The binder, a nanobody, covers a largely helical face of an anti-sigma factor antagonist from a Gammaproteobacteria bacterium, where basic side chains border a hydrophobic patch. It also lies along the target's N-terminal segment.

Target sequence: MTVWRTRNEPDRHRARRSNARHATPAVLGLTCRQEAPMEIATERDGGTLLLTVSGRIDGLNAHEFQDSATGAIEDADGHVILDFENVSYISSAGLRAVLLIAKTVRERHAQFAVCSLTKLVDEVFRISGFDNIVPIHETRAAAVAAAQR

Starting nanobody: DVQLVESGGGLVQPGGSLRLSCAASGRSISNYTMGWFRQAPGKAREFVVAILLLGQTQDAVSLEGRFTISRDNAKNTVYLQINSLRPEDTAVYYCASADPTQVSAFAQGEGIDYWGQGTLVTVSS

Predicted starting complex, target first:
């Protein structure tokens, strides 16, 4: 077994905090048509965009998940948090979507995090090694507190 | 239709440095894990370095930080900088590409979709 270490790429981001005192409702009104709907709700506070994801993320909807999440990001968002409390399953296609969302957030010079992983999804993240490359918080409150620093 | 073409190998003196290139086609390197492996005569292929989709890099601890990966997305090319070369670094160096979702598996040589043909580095003794 190869012993290896992960190094962060040097990059500077200016964290900007906006005075956002309103919650923005979900931009995409997803119609539930089938037995496995996926939905995203949006909230904003203090330059932080919180995306609460619900349902299963698989090969059938991973592209829609990515598009909806990236489409919700605005220039004033200095931090983007995916809240996975209500995500019961994620496939490899879903993991790819999370990475591509994170890449988009980084390209906008914002910070990215995930929070509230269920036990099953947390295991998927750990086995894949995602906990080495994206910030993960136990709770929404912890993720929001980290973003407010 | 995906091709990885390494270049820059050759004969070098101990203590020297060398930069290898891997030009990719058919796949945008910015969306995949890219990395380098090597195979010395009579040995198994071993992990050297990787660069992940989000820009973090990984390197084999046994190589003592002498090997550095970088990329140029505009040229769709990854690079391997090898410093403080030693005779035991003599090997064929391979570029590799893999799905970005298996972060831990790449360093173990697993889940690799495409390999280059390799470029030979010989360090004189």
């Amino acid at each position: 077994m190869t012993v290896w270490r992960t190094r962060n790429e040097p990059d500077r981001h200016r964290a900007r905090r906006s005075n956002a005192r309103h919650a923005t409702p979900a931009v995409l009104g997803l119609t539930c048509r089938q037995e496995a709907p996926m939905e995203i709700a949006t909230e904003r506070d203090g330059g932080t965009l919180l995306l609460t994801v619900s349902g299963r993320i698989d090969g059938l909807n991973a592209h829609e998940f990515q598009d909806s999440a990236t489409g919700a990001i605005e220039d004033a968002d200095g931090h983007v948090i995916l809240d996975f409390e209500n995500v019961s399953y994620i496939s490899s296609a879903g993991l790819r979507a999370v990475l591509l969302i994170a890449k988009t957030v980084r390209e906008r010079h914002a910070q990215f995090a995930v929070c509230s992983l269920t036990k099953l999804v947390d295991e998927v993240f750990r086995i894949s090694g995602f906990d080495n490359i994206v910030p993960i918080h136990e709770t929404r409150a912890a993720a929001v507190a980290a973003a407010q620093r | 239709d995906v091709q990885l073409v390494e270049s820059g190998g050759g004969l070098v003196q101990p203590g020297g440095s060398l930069r290898l290139s891997c030009a990719a086609s058919g796949r945008s390197i910015s969306n995949y894990t890219m990395g380098w492996f090597r195979q010395a005569p009579g040995k198994a292929r071993e992990f050297v370095v990787a660069i992940l989709l989000l820009g973090q890099t990984q390197d084999a601890v046994s190589l003592e930080g002498r090997f550095t990966i970088s990329r140029d997305n505009a040229k769709n090319t990854v690079y391997l900088q090898i410093n403080s070369l030693r005779p035991e670094d003599t090997a064929v160096y391979y570029c590799a590409s893999a799905d970005p979702t298996q972060v831990s598996a790449f360093a173990q040589g697993e889940g690799i979709d495409y390999w280059g043909q390799g470029t030979l580095v010989t360090v004189s003794s």

All structures and binding changes described here are computed predictions, not experimental observations. Residues are numbered sequentially along each chain, without an antibody numbering scheme. Every swap is in the binder, and each variant is made from and compared with the parent, the best design so far.

## Q58N

Binder Q58, in CDR2, rests against target W4 and T6. Shortening it to asparagine is predicted to destabilize the complex, so the starting design remains the parent. N58 keeps both neighbours and adds a hydrogen bond to T6, while binder L54 loses contact with target L99. That loss may outweigh the new bond.

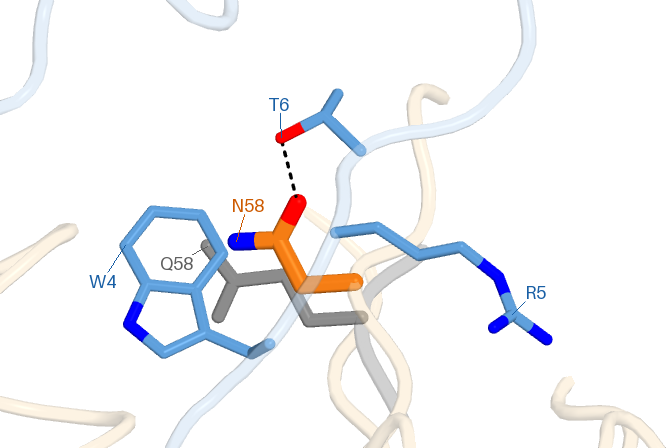
Q58N, with the old side chain in gray, the new one in orange and target W4, R5 and T6 in blue. The close-ups each come from a single predicted structure, whose polar contacts are dashed; the discussion ignores those that don't recur across predictions.

## L52N

This swap puts a polar amide in place of CDR2 residue L52, which only grazes target I133. The predicted effect is strongly positive, and the variant becomes the parent.

The binder shifts: its N52, A50 and Q56 now pack against target W4, and Q56 also meets target R5. Binder F47 gives up target T2 and W4, and binder L54 leaves target L99. The gain probably reflects this rearrangement around the tryptophan more than any single contact.

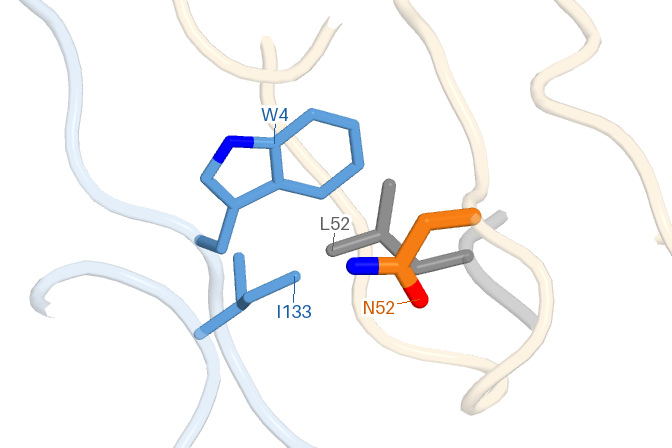
L52N beside target W4 and I133.

## L54D/G55N

Binder L54 lies against target A102 and K103, with its backbone hydrogen-bonded to target R106, while binder G55 hardly reaches target R5 and R7. Swapping both gives a far poorer predicted binder, and neither swap is kept. No reliable pose emerges. Putting a charge where leucine packs against the helix is a plausible cause, though this variant cannot separate the two swaps.

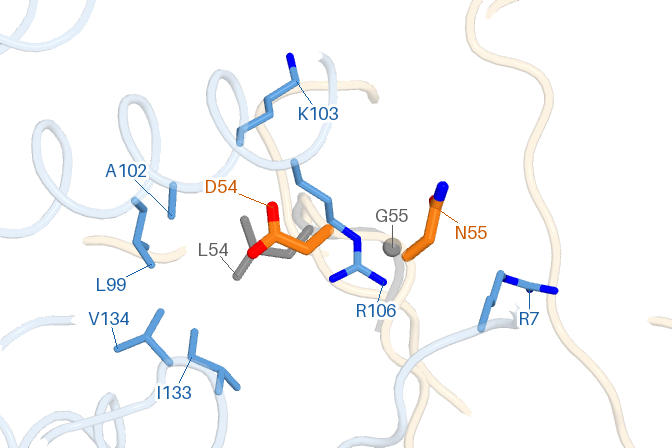
L54D/G55N overlaid on the parent's pose, near target R7, A102, K103 and R106.

## G55D

Here only G55, with its marginal contact to target R5 and R7, is replaced. Aspartate is predicted to stabilize the complex and is carried forward. D55 leans on target R106 and forms a salt bridge with it. The benefit may come from giving a flexible glycine position a small polar residue that engages the target, and need not depend on the charge.

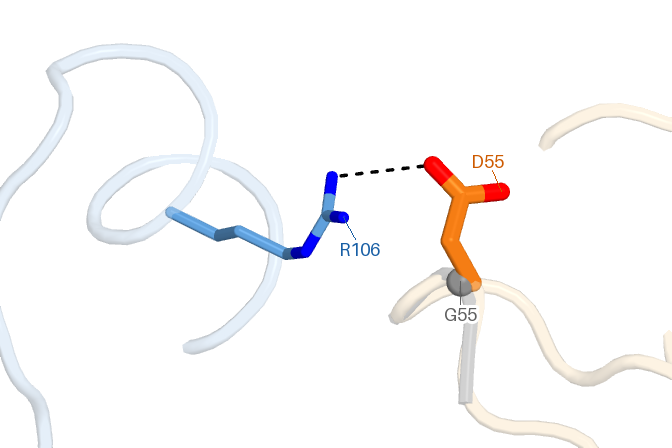
G55D with target R106.

## S30T

In CDR1, S30 hydrogen-bonds to target K103 through both backbone and side chain. Threonine leaves predicted binding about the same, and the parent stays. T30 makes the same bonds, so its extra methyl group seems to add little.

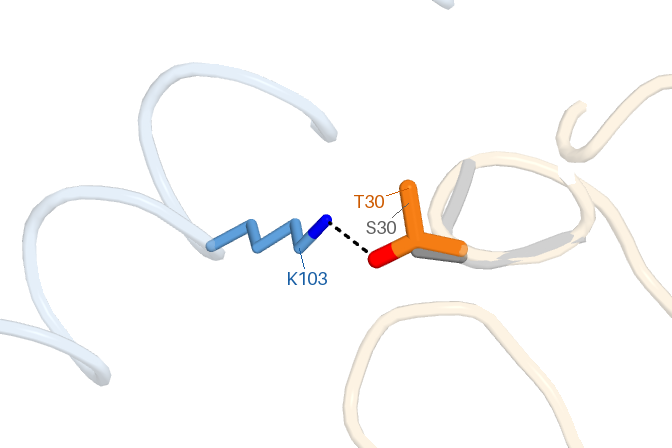
S30T and target K103, with the parent overlaid on the variant's pose.

## Q56N/D99A

Binder Q56 packs against target I133 and hydrogen-bonds to its backbone, and D99 in CDR3 forms a salt bridge with target R96. Together the swaps are predicted to destabilize the complex severely, and both are dropped. The variant cannot be placed with confidence. Asparagine may be too short to reach I133, and alanine cannot pair with R96, so either or both could be responsible.

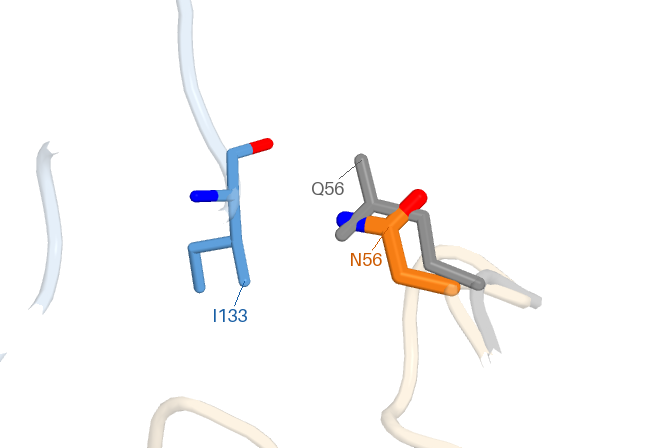
Q56N overlaid on the parent's pose, next to target I133.

## S104K

CDR3 residue S104 uses its backbone and its hydroxyl to bond to the backbone of target S128. With lysine the predicted effect is neutral, so serine stays. K104 packs along target S128 and G129 and bonds to the backbone of target R126, while binder S30 loses a hydrogen bond to target K103. Gains and losses may roughly cancel.

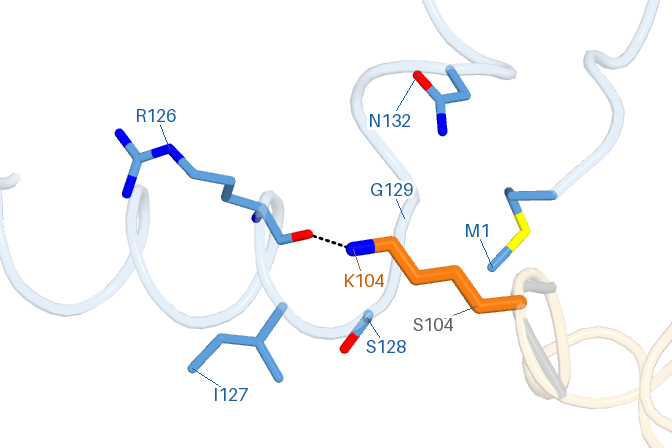
S104K near target R126, S128 and G129, with the parent overlaid on the variant's pose.

## L54I

Binder L54, which sits against target A102 and K103 and bonds through its backbone to target R106, becomes its isomer. The result is a poorer predicted binder and is set aside. I54 keeps all these contacts, so they do not explain the decline. Branching next to the backbone may suit this loop less well.

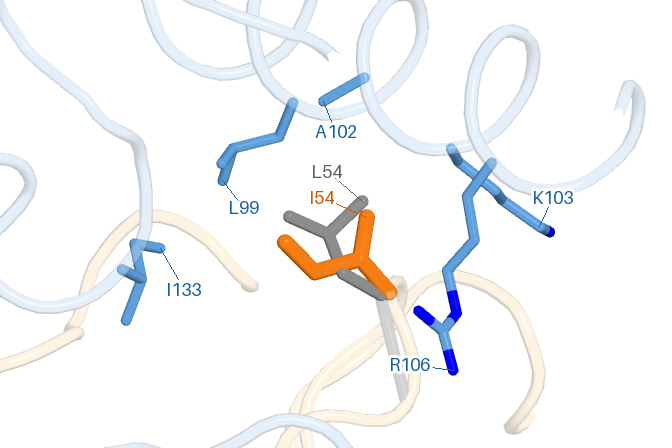
L54I among target A102, K103 and R106, with the parent overlaid on the variant's pose.

## D99S

Serine replaces binder D99, the salt-bridge partner of target R96. The predicted effect is negative, and the parent is unchanged. S99 makes no consistent contact with the target. Binder P100 now packs against R96, but this apparently does not make up for the missing charge pair.

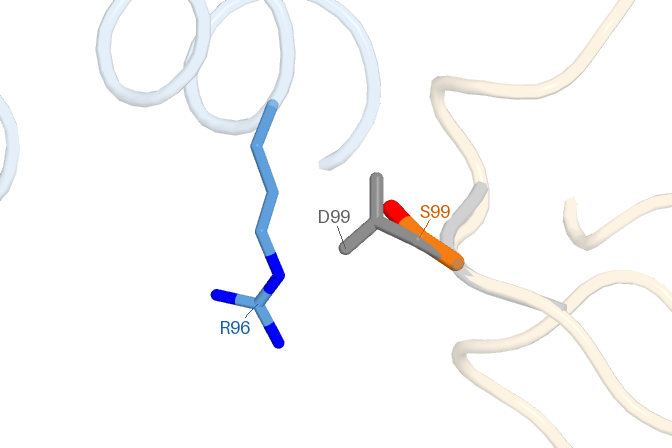
D99S with target R96.

## N52R

In the current parent's model, binder N52 only brushes target I133. Arginine here is predicted to destabilize the complex greatly, so asparagine is retained. R52 gets no better hold on I133 and the pose shifts, with binder P100 gaining target L99 and binder N31 losing target L100. A long, charged side chain probably does not fit the arrangement that asparagine allows.

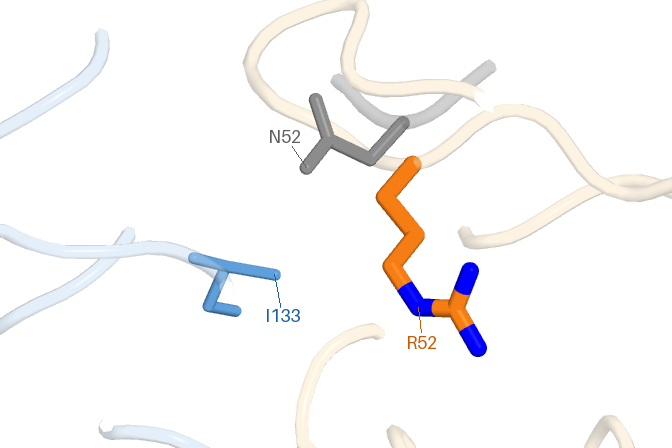
N52R beside target I133.

## L54P

Proline takes the place of binder L54, whose side chain meets target A102 and K103 and whose backbone bonds to target R106. This is a much poorer predicted binder and is not kept. There is no dependable pose to inspect, but proline restricts the backbone and lacks leucine's reach, so it may disturb both loop shape and packing.

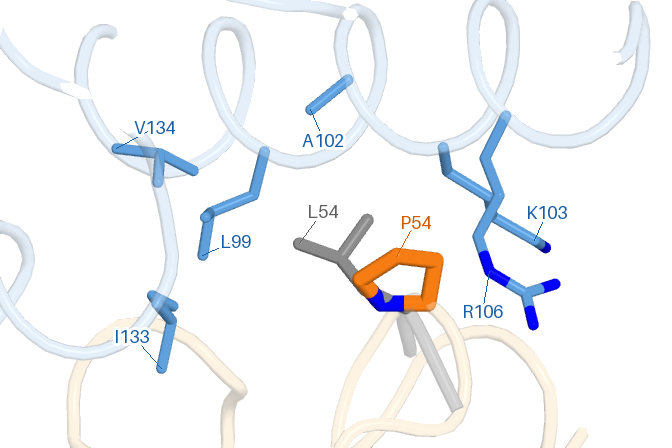
L54P overlaid on the parent's pose, near target A102, K103 and R106.

## D99Y

Binder D99, paired with target R96, becomes tyrosine. The predicted effect is strongly negative, and the parent stands. The variant has no trustworthy pose. Tyrosine removes the charge, as serine does, and its bulky ring may also crowd CDR3, which would account for the larger penalty.

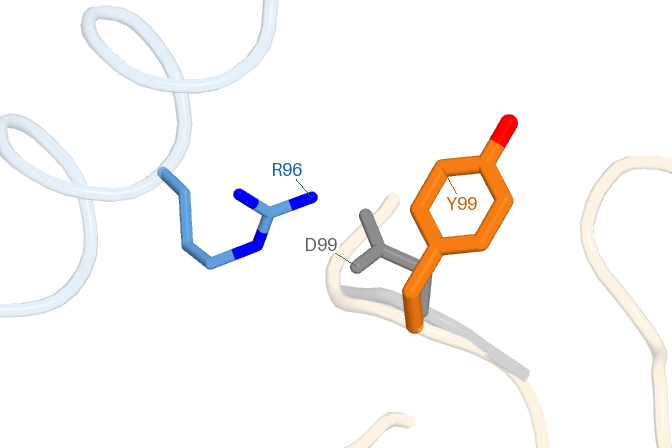
D99Y overlaid on the parent's pose, facing target R96.

## D99E/S104L

Two CDR3 residues change: D99, which pairs with target R96, and S104, which bonds to the backbone of target S128. The combination is predicted to stabilize the complex and becomes the parent.

E99 preserves the salt bridge, L104 trades the hydrogen bonds for packing against target S128 and G129, and binder P100 gains contact with target L99. A longer acidic side chain and more nonpolar contact could each help, but neither swap is tested alone.

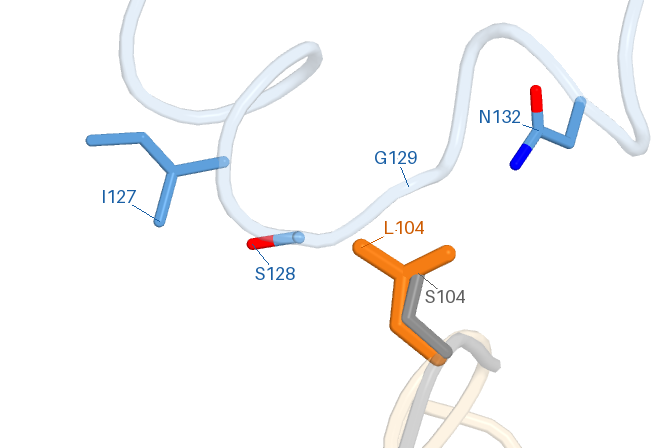
S104L near target I127, S128, G129 and N132, with the parent overlaid on the variant's pose.

## S30D

Binder S30, hydrogen-bonded to target K103, becomes aspartate. Predicted stability is essentially unchanged, and the swap is not adopted. D30 packs against K103 and forms a salt bridge with it. The cost of stripping water from the two charges may offset their attraction.

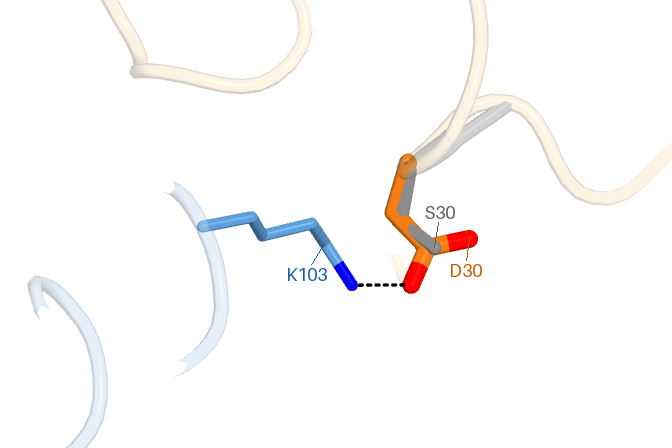
S30D with target K103.

## D55N

This swap removes the charge from binder D55, which packs and pairs with target R106. The variant is about as good a predicted binder as the parent, which keeps D55. N55 leaves R106 and makes a backbone-to-backbone hydrogen bond with target R7, so the salt bridge appears replaceable. Tolerance of asparagine here also points to L54D as the main problem in L54D/G55N, although the parents differ.

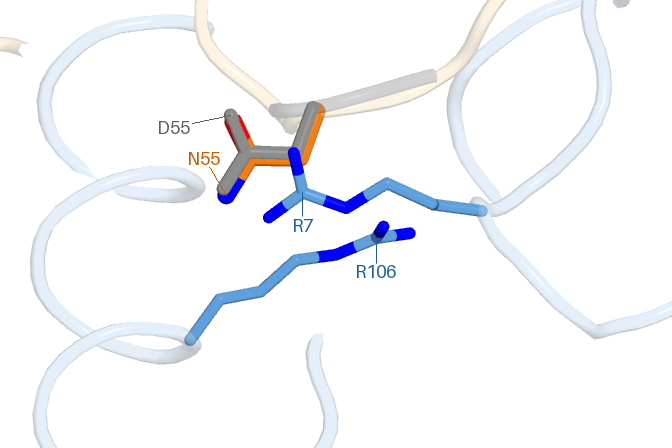
D55N with target R7 and R106.

## S30D/T101L

The swap at binder S30, which bonds to target K103, is now combined with one at CDR3 residue T101, which nestles against target L95, R96 and F130. The predicted effect is negative, and neither is kept.

D30 again pairs with K103. L101 keeps threonine's neighbours and adds target S92, and binder P100 meets target R96. Since S30D alone is neutral in this parent, T101L is the likely cause. Leucine may be too large for the site, despite the added contacts.

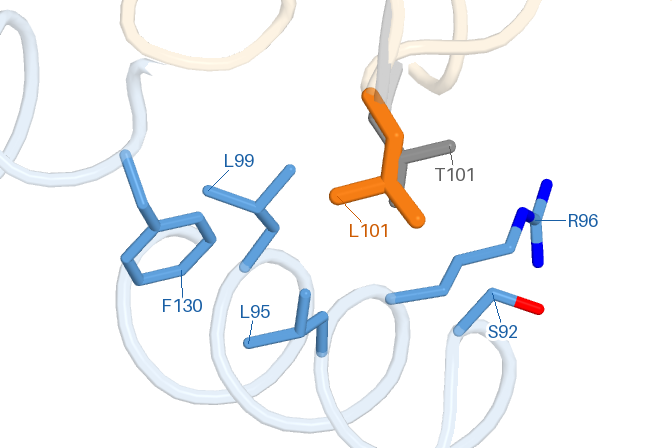
T101L among target S92, L95, R96, L99 and F130.

## The resulting design

The best design carries L52N/G55D/D99E/S104L. It is a far better predicted binder than the starting nanobody, and its interface is modelled with confidence.

Final sequence: DVQLVESGGGLVQPGGSLRLSCAASGRSISNYTMGWFRQAPGKAREFVVAINLLDQTQDAVSLEGRFTISRDNAKNTVYLQINSLRPEDTAVYYCASAEPTQVLAFAQGEGIDYWGQGTLVTVSS

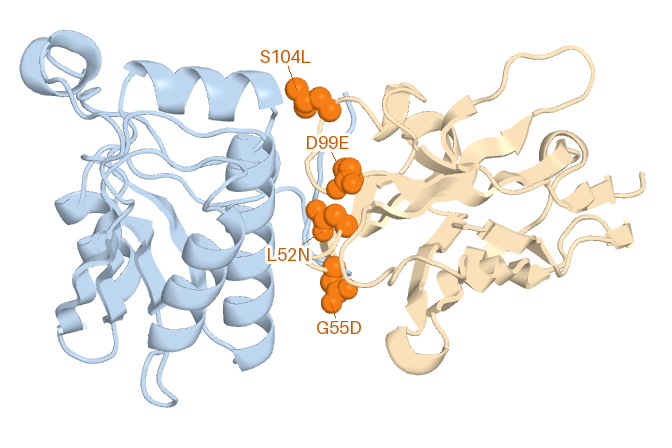
The whole final complex, with the target in pale blue, the binder in pale orange and the side chains of L52N/G55D/D99E/S104L as orange spheres.

## What the target wants from a binder

The predictions favor a binder that gathers around target W4, using T33, A50, N52, Q56 and Q58, while its T57 and D59 hold target R5. At binder position 52, compact, polar asparagine does far better than leucine or arginine.

On the helical face, they favor nonpolar packing by binder L53, L54, P100 and V103. Position 54 prefers leucine even to isoleucine, and position 101 appears to prefer threonine to the larger leucine. Position 104 is more permissive: lysine is tolerated, and leucine is favorable in combination with E99.

The target's basic residues differ in what they ask for. An acid at binder position 99, opposite target R96, is the best-supported charge requirement. Position 55, near target R106, does about equally well with aspartate or asparagine. Position 30, opposite target K103, accepts serine, threonine or aspartate alike.

The predictions argue against proline, and probably aspartate, at binder position 54, arginine at 52, and uncharged residues at 99, especially a bulky one. They also caution against judging a swap by its new contacts, since an added hydrogen bond, salt bridge or packing partner often brings no predicted gain.